Interviewer: The target is a bacterial YCII-related domain-containing protein.

Target sequence: MSTVYIVILTYIKPLEEIDAAIPAHVEWLKKGYSEGIFLASGRRIPRNGGVILAKCESFASLEERLREDPFQVLKLATAEIIPFEPSMKTELLDSVF

Starting minibinder sequence: SNNDSAEDIAELIEYIEEARELARGDKEARKYIKIFKKYAKKAKSPKTAFLLAKLALQLVEESDDKKVVKKAKKLRKKVKKLAKKIKARQ

Co-folded model of the target and the binder:
């Protein structure tokens, strides 16, 4: 029933400032993982931001969650949310979405 | 020198703790400032400690309490003054 989302984070501050905030950002991520909302996340290549794969009840719910991200609170990154419905996937992901 | 770096880091860590005290009543800000303090200690780098102090004060300056914001801005001036000294040594 939950839609799958790609969250694209784009850094808007120097990497030194991003790096300093990463521990707080990771604590925020851990809460999302523990609640079953975040499925995977990682750095973009080249390193200009990050990507989060999320399964969430609604776009609005995910927006509220993202507002608490230290990267958003401290204005270090922008976030774009792309909802999609997985119509094709490997069988390994049947238990996930 | 290395002794100057350790003293600078210790001073910046004190400023991060002052920011945490100013954030009384803001659970989320205090949580992140505690994390910033932990990492300032681990990094053993004046530049990293400065960035963490800057971020801690930015969180406090988001407060709705004007007295807290005013105190945070005074503390930011101290952090900026020390940062200039640190940068001059590098």
């Amino acid at each position: 029933m939950s839609t799958v989302y790609i969250v694209i984070l784009t850094y808007i501050k120097p990497l030194e400032e991003i790096d300093a905030a990463i521990p707080a950002h990771v604590e925020w991520l851990k809460k999302g993982y523990s609640e079953g909302i975040f499925l995977a996340s990682g750095r973009r290549i080249p390193r200009n931001g990050g990507v989060i794969l999320a399964k969430c009840e609604s776009f609005a719910s995910l927006e509220e969650r993202l507002r608490e991200d230290p990267f958003q609170v401290l204005k270090l990154a922008t976030a774009e949310i792309i909802p999609f419905e997985p119509s094709m996937k490997t069988e390994l992901l049947d238990s996930v979405f | 020198s290395n002794n100057d770096s350790a003293e600078d880091i210790a001073e910046l860590i004190e400023y991060i703790e002052e920011a945490r005290e100013l954030a009384r009543g803001d659970k989320e800000a205090r949580k992140y400032i505690k994390i910033f303090k932990k990492y300032a200690k681990k990094a053993k780098s004046p530049k990293t400690a400065f960035l963490l102090a800057k971020l801690a004060l930015q969180l406090v300056e988001e407060s709705d309490d004007k007295k807290v914001v005013k105190k945070a801005k005074k503390l930011r001036k101290k952090v900026k003054k020390l940062a200039k000294k640190i940068k001059a040594r590098q």

Designer: The structures and outcomes here are all computed, from predictions assessed at the binding interface, rather than measured.

Interviewer: What happens with L59→V, in the binder's third helix?

Designer: It ranks far worse than the starting design, our template. L59 rests against the target's V73 and L74, and with valine the binder cannot be placed reliably. Valine is still hydrophobic, but it is shorter and less suited to a helix, so it probably fits that patch poorly.

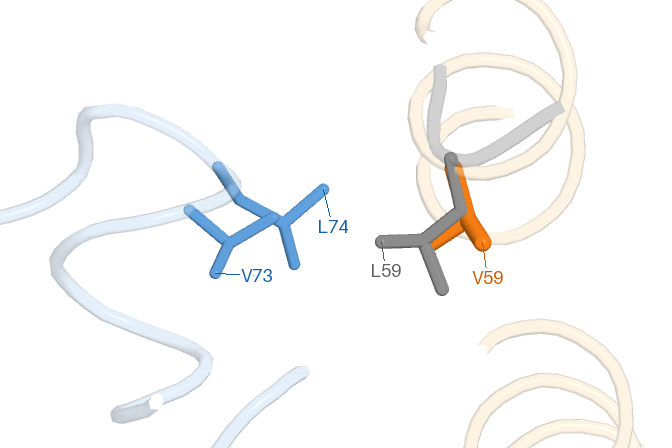
L59→V laid onto the template's pose, with the old side chain gray, the new one orange and target V73 and L74 blue. Each close-up shows one of several predicted models, with close polar atoms joined by dashes; the discussion ignores those that don't recur across predictions.

Interviewer: How about Y32→R, K54→R and E62→P together?

Designer: That variant ranks far worse. In the template, Y32 touches target A24 and P70, while K54 and E62 form salt bridges with target E17 and K75. Afterward, no dependable arrangement emerges. Proline may disrupt the third helix, or arginine may suit the nonpolar contacts at 32 badly, but the effects cannot be separated.

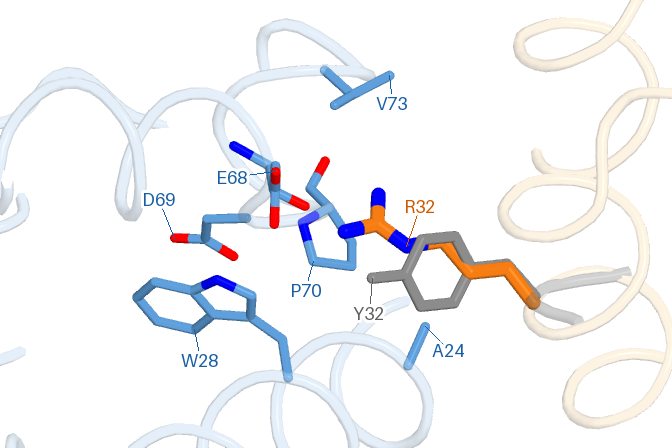
Y32→R laid onto the template's pose, with target A24, W28, E68, D69, P70 and V73.

Interviewer: And Y39→L, in the second helix?

Designer: It ranks worse. The tyrosine lies against target P23, and with leucine the binder's placement becomes uncertain. Aromatic rings often stack well on proline, so the flat surface may be what is missed.

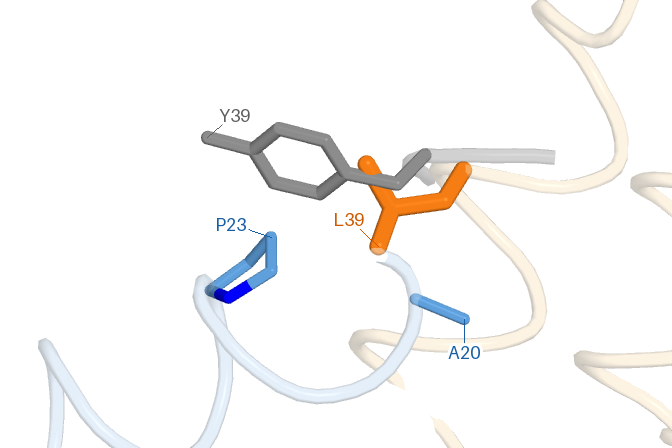
Y39→L beside target A20 and P23.

Interviewer: What does F36→L do, one turn along that helix?

Designer: This variant also ranks worse than the template. F36 contacts target A24, whereas the leucine version yields no trustworthy complex. In this setting, the smaller side chain may leave a gap beside the alanine.

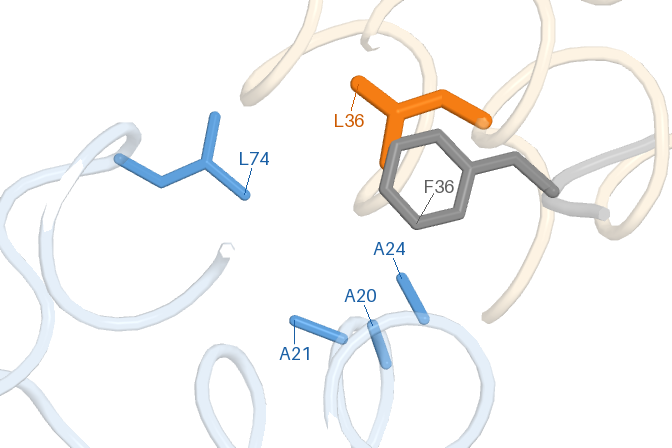
F36→L with target A20, A21, A24 and L74.

Interviewer: What about L52→I, in the third helix?

Designer: It ranks about the same, so the template stays. L52 sits against target A20, which isoleucine only grazes, while binder L55 gains a contact with target L76. The small loss and gain may offset each other.

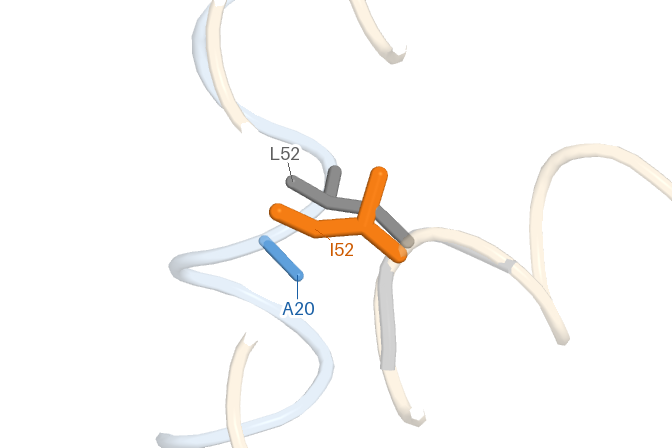
L52→I next to target A20.

Interviewer: How does I35→E fare?

Designer: It ranks far worse. From the second helix, I35 covers target P23, A24 and E27, and with glutamate the prediction settles on no clear binding mode. A likely reason is that a negative charge now faces nonpolar surface and the equally negative E27.

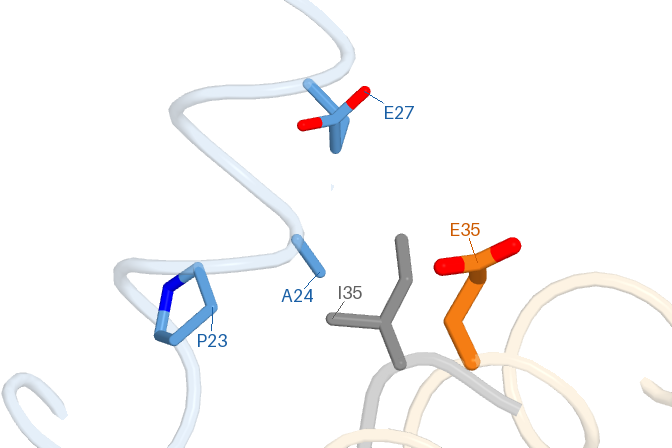
I35→E with target P23, A24 and E27.

Interviewer: And Y32→M?

Designer: The ranking is essentially unchanged, and tyrosine stays. Methionine keeps the contact with target P70 and trades A24 for V73 and L74, while binder L55 loses touch with target E17. A flexible hydrophobic chain can apparently stand in for the ring.

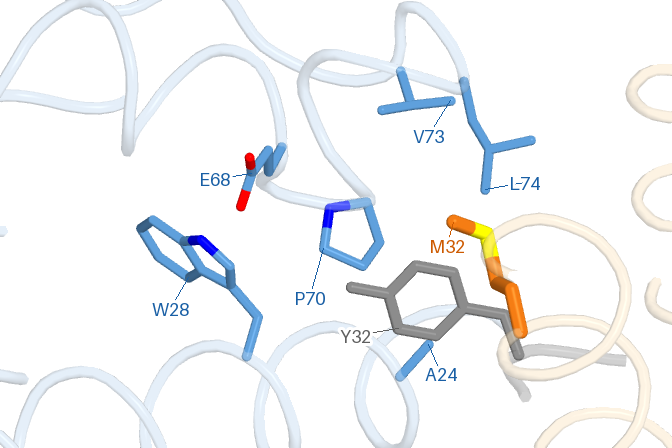
Y32→M among target A24, W28, E68, P70, V73 and L74.

Interviewer: What about Y32→Q at the same position?

Designer: That ranks far worse. Tyrosine's contacts with target A24 and P70 give way to an uncertain placement. Glutamine is close to methionine in size but ends in a polar amide, which suggests that this position needs substantial nonpolar surface.

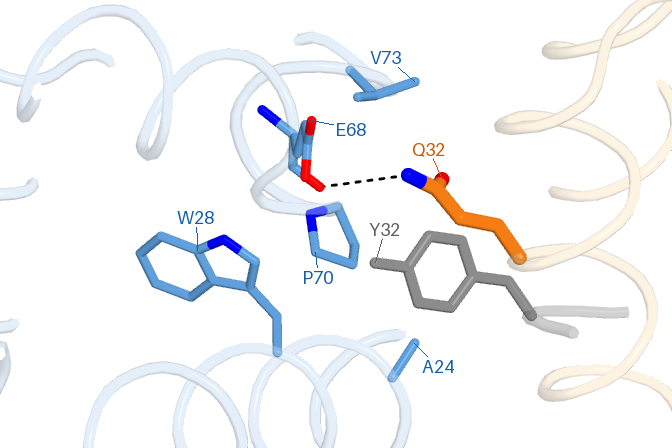
Y32→Q among target A24, W28, E68, P70 and V73.

Interviewer: What comes of E28→K, in the second helix?

Designer: It ranks better and becomes the template. The glutamate has no steady target contact, but lysine forms a salt bridge with target E68. Reversing the charge plausibly helps by offering that acidic residue a partner.

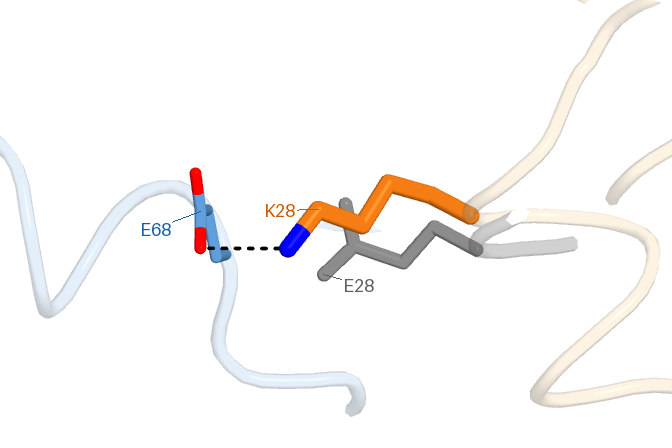
E28→K with target E68.

Interviewer: And V60→A, in the third helix?

Designer: This ranks better too, and is carried forward. Neither residue touches the target steadily, and binder Q58 loses its hydrogen bond to the backbone of target L74. The contacts don't explain the improvement.

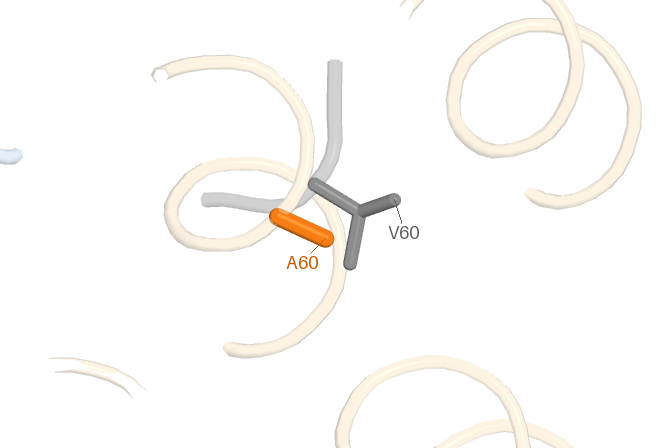
V60→A, with no target residue close enough to draw.

Interviewer: How does L55→M compare?

Designer: It ranks worse than the template. L55, in the third helix, meets target E17, A20, A21, L74 and L76. Methionine keeps these except L76. Losing that contact, or the cost of ordering a more flexible chain, may matter in this background.

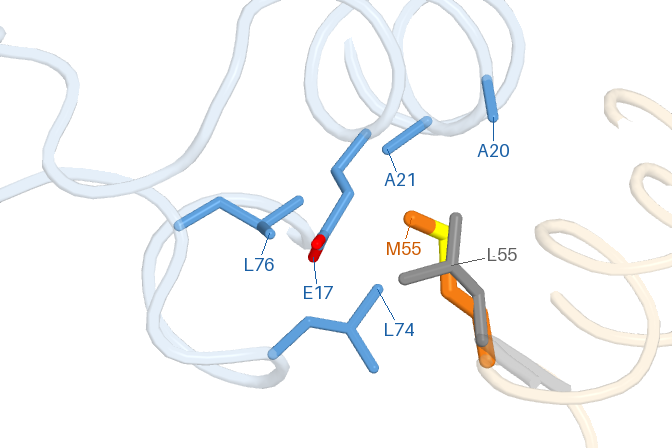
L55→M with target E17, A20, A21, L74 and L76.

Interviewer: What about K38→R, in the second helix?

Designer: The variant ranks worse, so lysine stays. Both side chains are positive, and neither makes a lasting contact with the target here, so the interface offers no clear explanation.

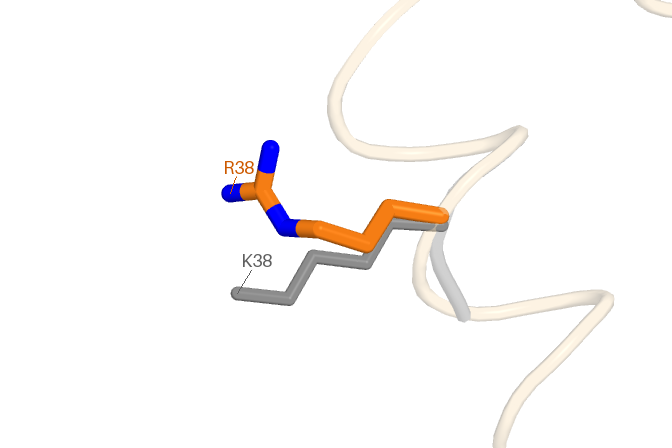
K38→R, with no target residue near enough to show.

Interviewer: And L12→F, in the first helix?

Designer: It ranks better and joins the template. Position 12 has no steady target contact before or after, but binder E62 gains one with target V73. The larger ring may adjust how the binder's helices sit together, though that is only an inference.

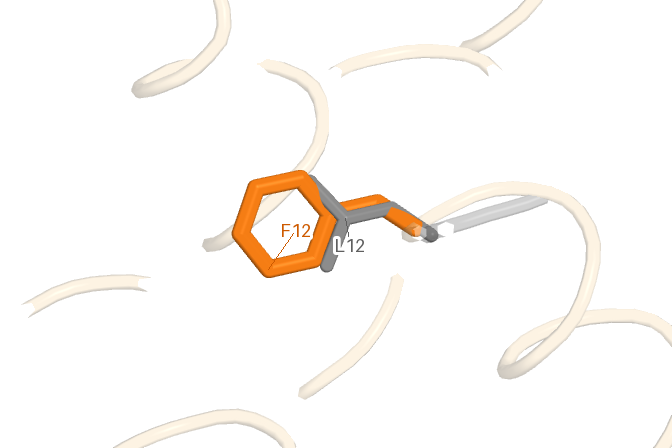
L12→F, with no target residue within drawing range.

Interviewer: What happens when F36→L, K38→R and L55→M are combined?

Designer: Together they rank better, and all three enter the template. F36 by now touches target A21, A24 and L74, and leucine keeps only L74. R38 forms a salt bridge with target E27, where lysine had no steady partner. M55 gives up target A20 but retains E17, A21, L74 and L76.

Nearby, binder K31 gains a salt bridge with target E68, and Y32 gains a hydrogen bond to that residue's backbone and a contact with target V73. Binder K28, Y32 and I35 lose their contacts with target E68, A24 and P23, respectively.

Each edit ranks worse alone on an earlier template. The scattered changes suggest that the second helix settles differently, perhaps helped by F12, but no single edit can take the credit.

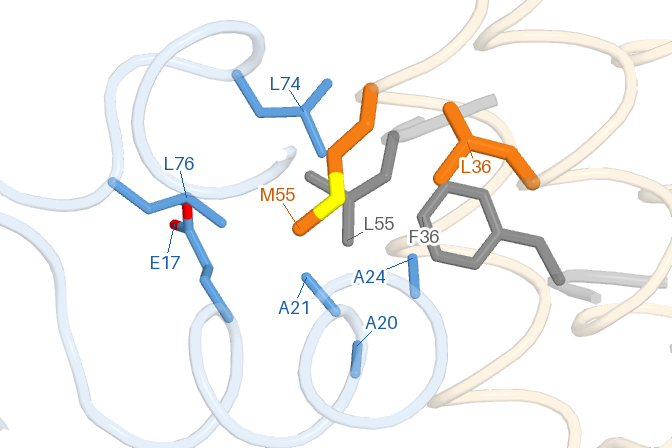
L55→M and F36→L with target E17, A20, A21, A24, L74 and L76.

Interviewer: How does L59→H do?

Designer: It ranks far worse. L59 leans on target L74, and histidine leaves the binder without a convincing position. Its polar ring is probably a poor partner for that leucine. Taken with the valine result, this suggests that both shape and hydrophobicity matter here.

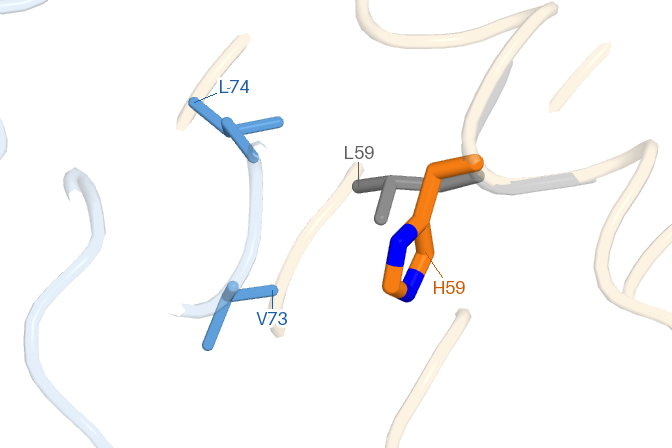
L59→H laid onto the template's pose, with target V73 and L74.

Interviewer: What about going back with R38→K?

Designer: The two rank about level, and arginine stays. Lysine makes the same salt bridge with target E27, and binder Q58 regains its hydrogen bond to the backbone of target L74. Either positive residue seems to serve, so arginine itself is unlikely to explain the combined variant's gain.

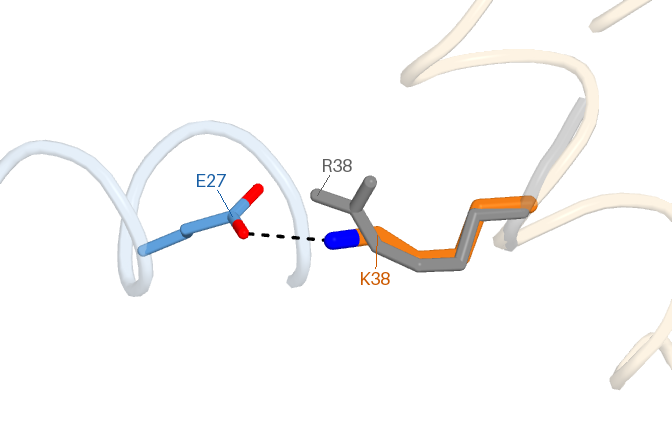
R38→K beside target E27.

Interviewer: And K47→Y, in the third helix?

Designer: That one ranks far worse. K47 forms a salt bridge with target E16. Tyrosine still touches E16 and donates a hydrogen bond to it, but carries no charge. The pairing of opposite charges appears to be what counts.

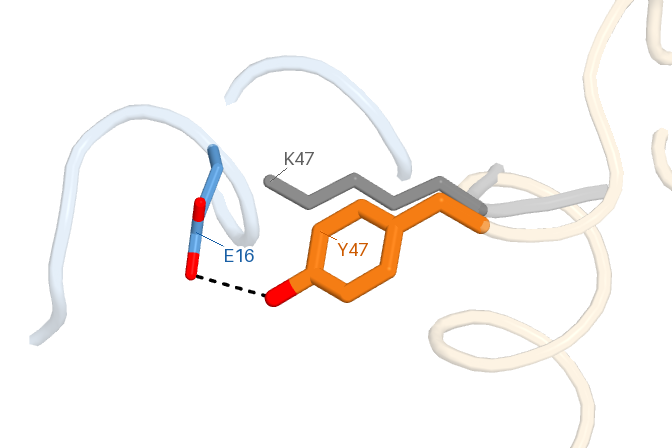
K47→Y beside target E16.

Interviewer: What does L51→V give, a turn further on?

Designer: A variant that ranks far worse. Both leucine and valine contact target E16, E17 and A20, so the contacts alone don't account for it. Valine may fill the space less snugly or make the helix less stable.

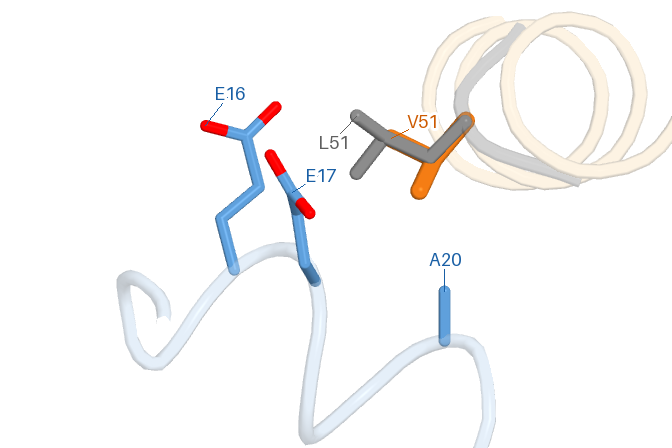
L51→V with target E16, E17 and A20.

Interviewer: How about Y39→W?

Designer: It ranks much like the template, which keeps tyrosine. Y39 lies against target P23 and A24 and hydrogen-bonds to E27. Tryptophan preserves all of that and also rests against E27. Given the earlier leucine result, an aromatic ring looks useful, with no evident benefit from enlarging it.

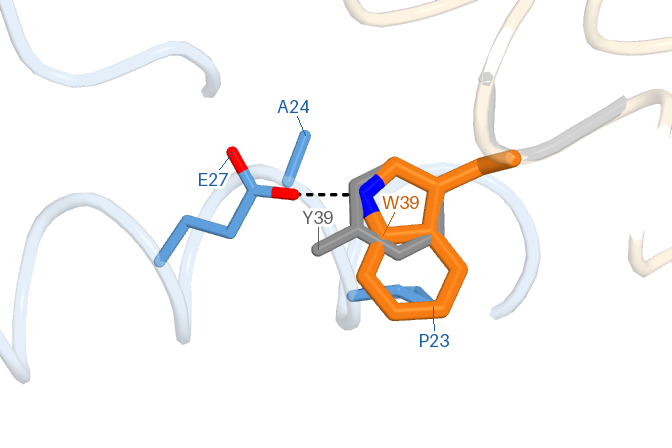
Y39→W with target P23, A24 and E27.

Interviewer: Which design comes out best overall?

Designer: The one carrying L12→F, E28→K, F36→L, K38→R, L55→M and V60→A. It ranks far better than the start, and its interface is predicted with confidence.

Final sequence: SNNDSAEDIAEFIEYIEEARELARGDKKARKYIKILKRYAKKAKSPKTAFLLAKMALQLAEESDDKKVVKKAKKLRKKVKKLAKKIKARQ

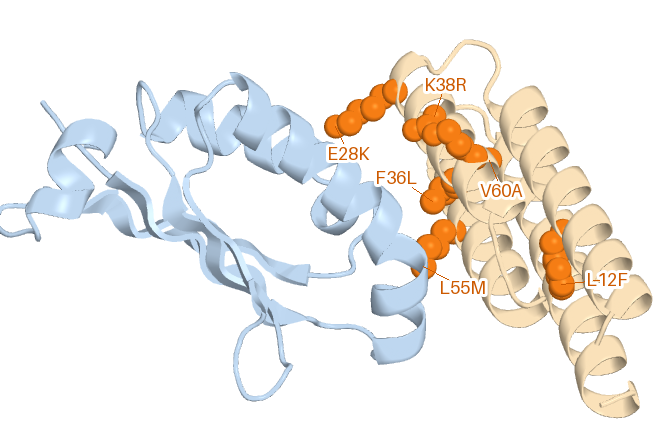
The whole final complex, with the target pale blue, the binder pale orange and side chains that differ from the start as orange spheres.

Interviewer: So what does this target want from a binder?

Designer: The predictions favor a hydrophobic face across the binder's second and third helices, bordered by complementary charges. On the third helix, L51, L52, M55 and L59 cover the target's stretch from E16 to A21, along with L74 and L76. Leucine is preferred at 51 and 59, while 52 tolerates isoleucine. On the second helix, I35 and L36 meet target A24 and L74. Position 32 takes tyrosine or methionine against target P70 and V73, and 39 favors an aromatic ring over target P23.

Around that face, the models favor positive side chains opposite the target's glutamates: binder K47 with E16, K54 with E17, arginine or lysine at 38 with E27, and a lysine near E68, first K28 and in the final design K31. Binder E62 supplies the opposite charge for target K75.

The predictions argue against valine at 51 or 59, histidine at 59, glutamine at 32, glutamate at 35, and trading the charge at 47 for tyrosine's hydrogen bond. Helical proline is suspect, though it appears only alongside other edits. They also favor F12 and A60, which make no steady target contact, and their preferences at 36, 38 and 55 depend on the surrounding sequence, so those positions are best judged together.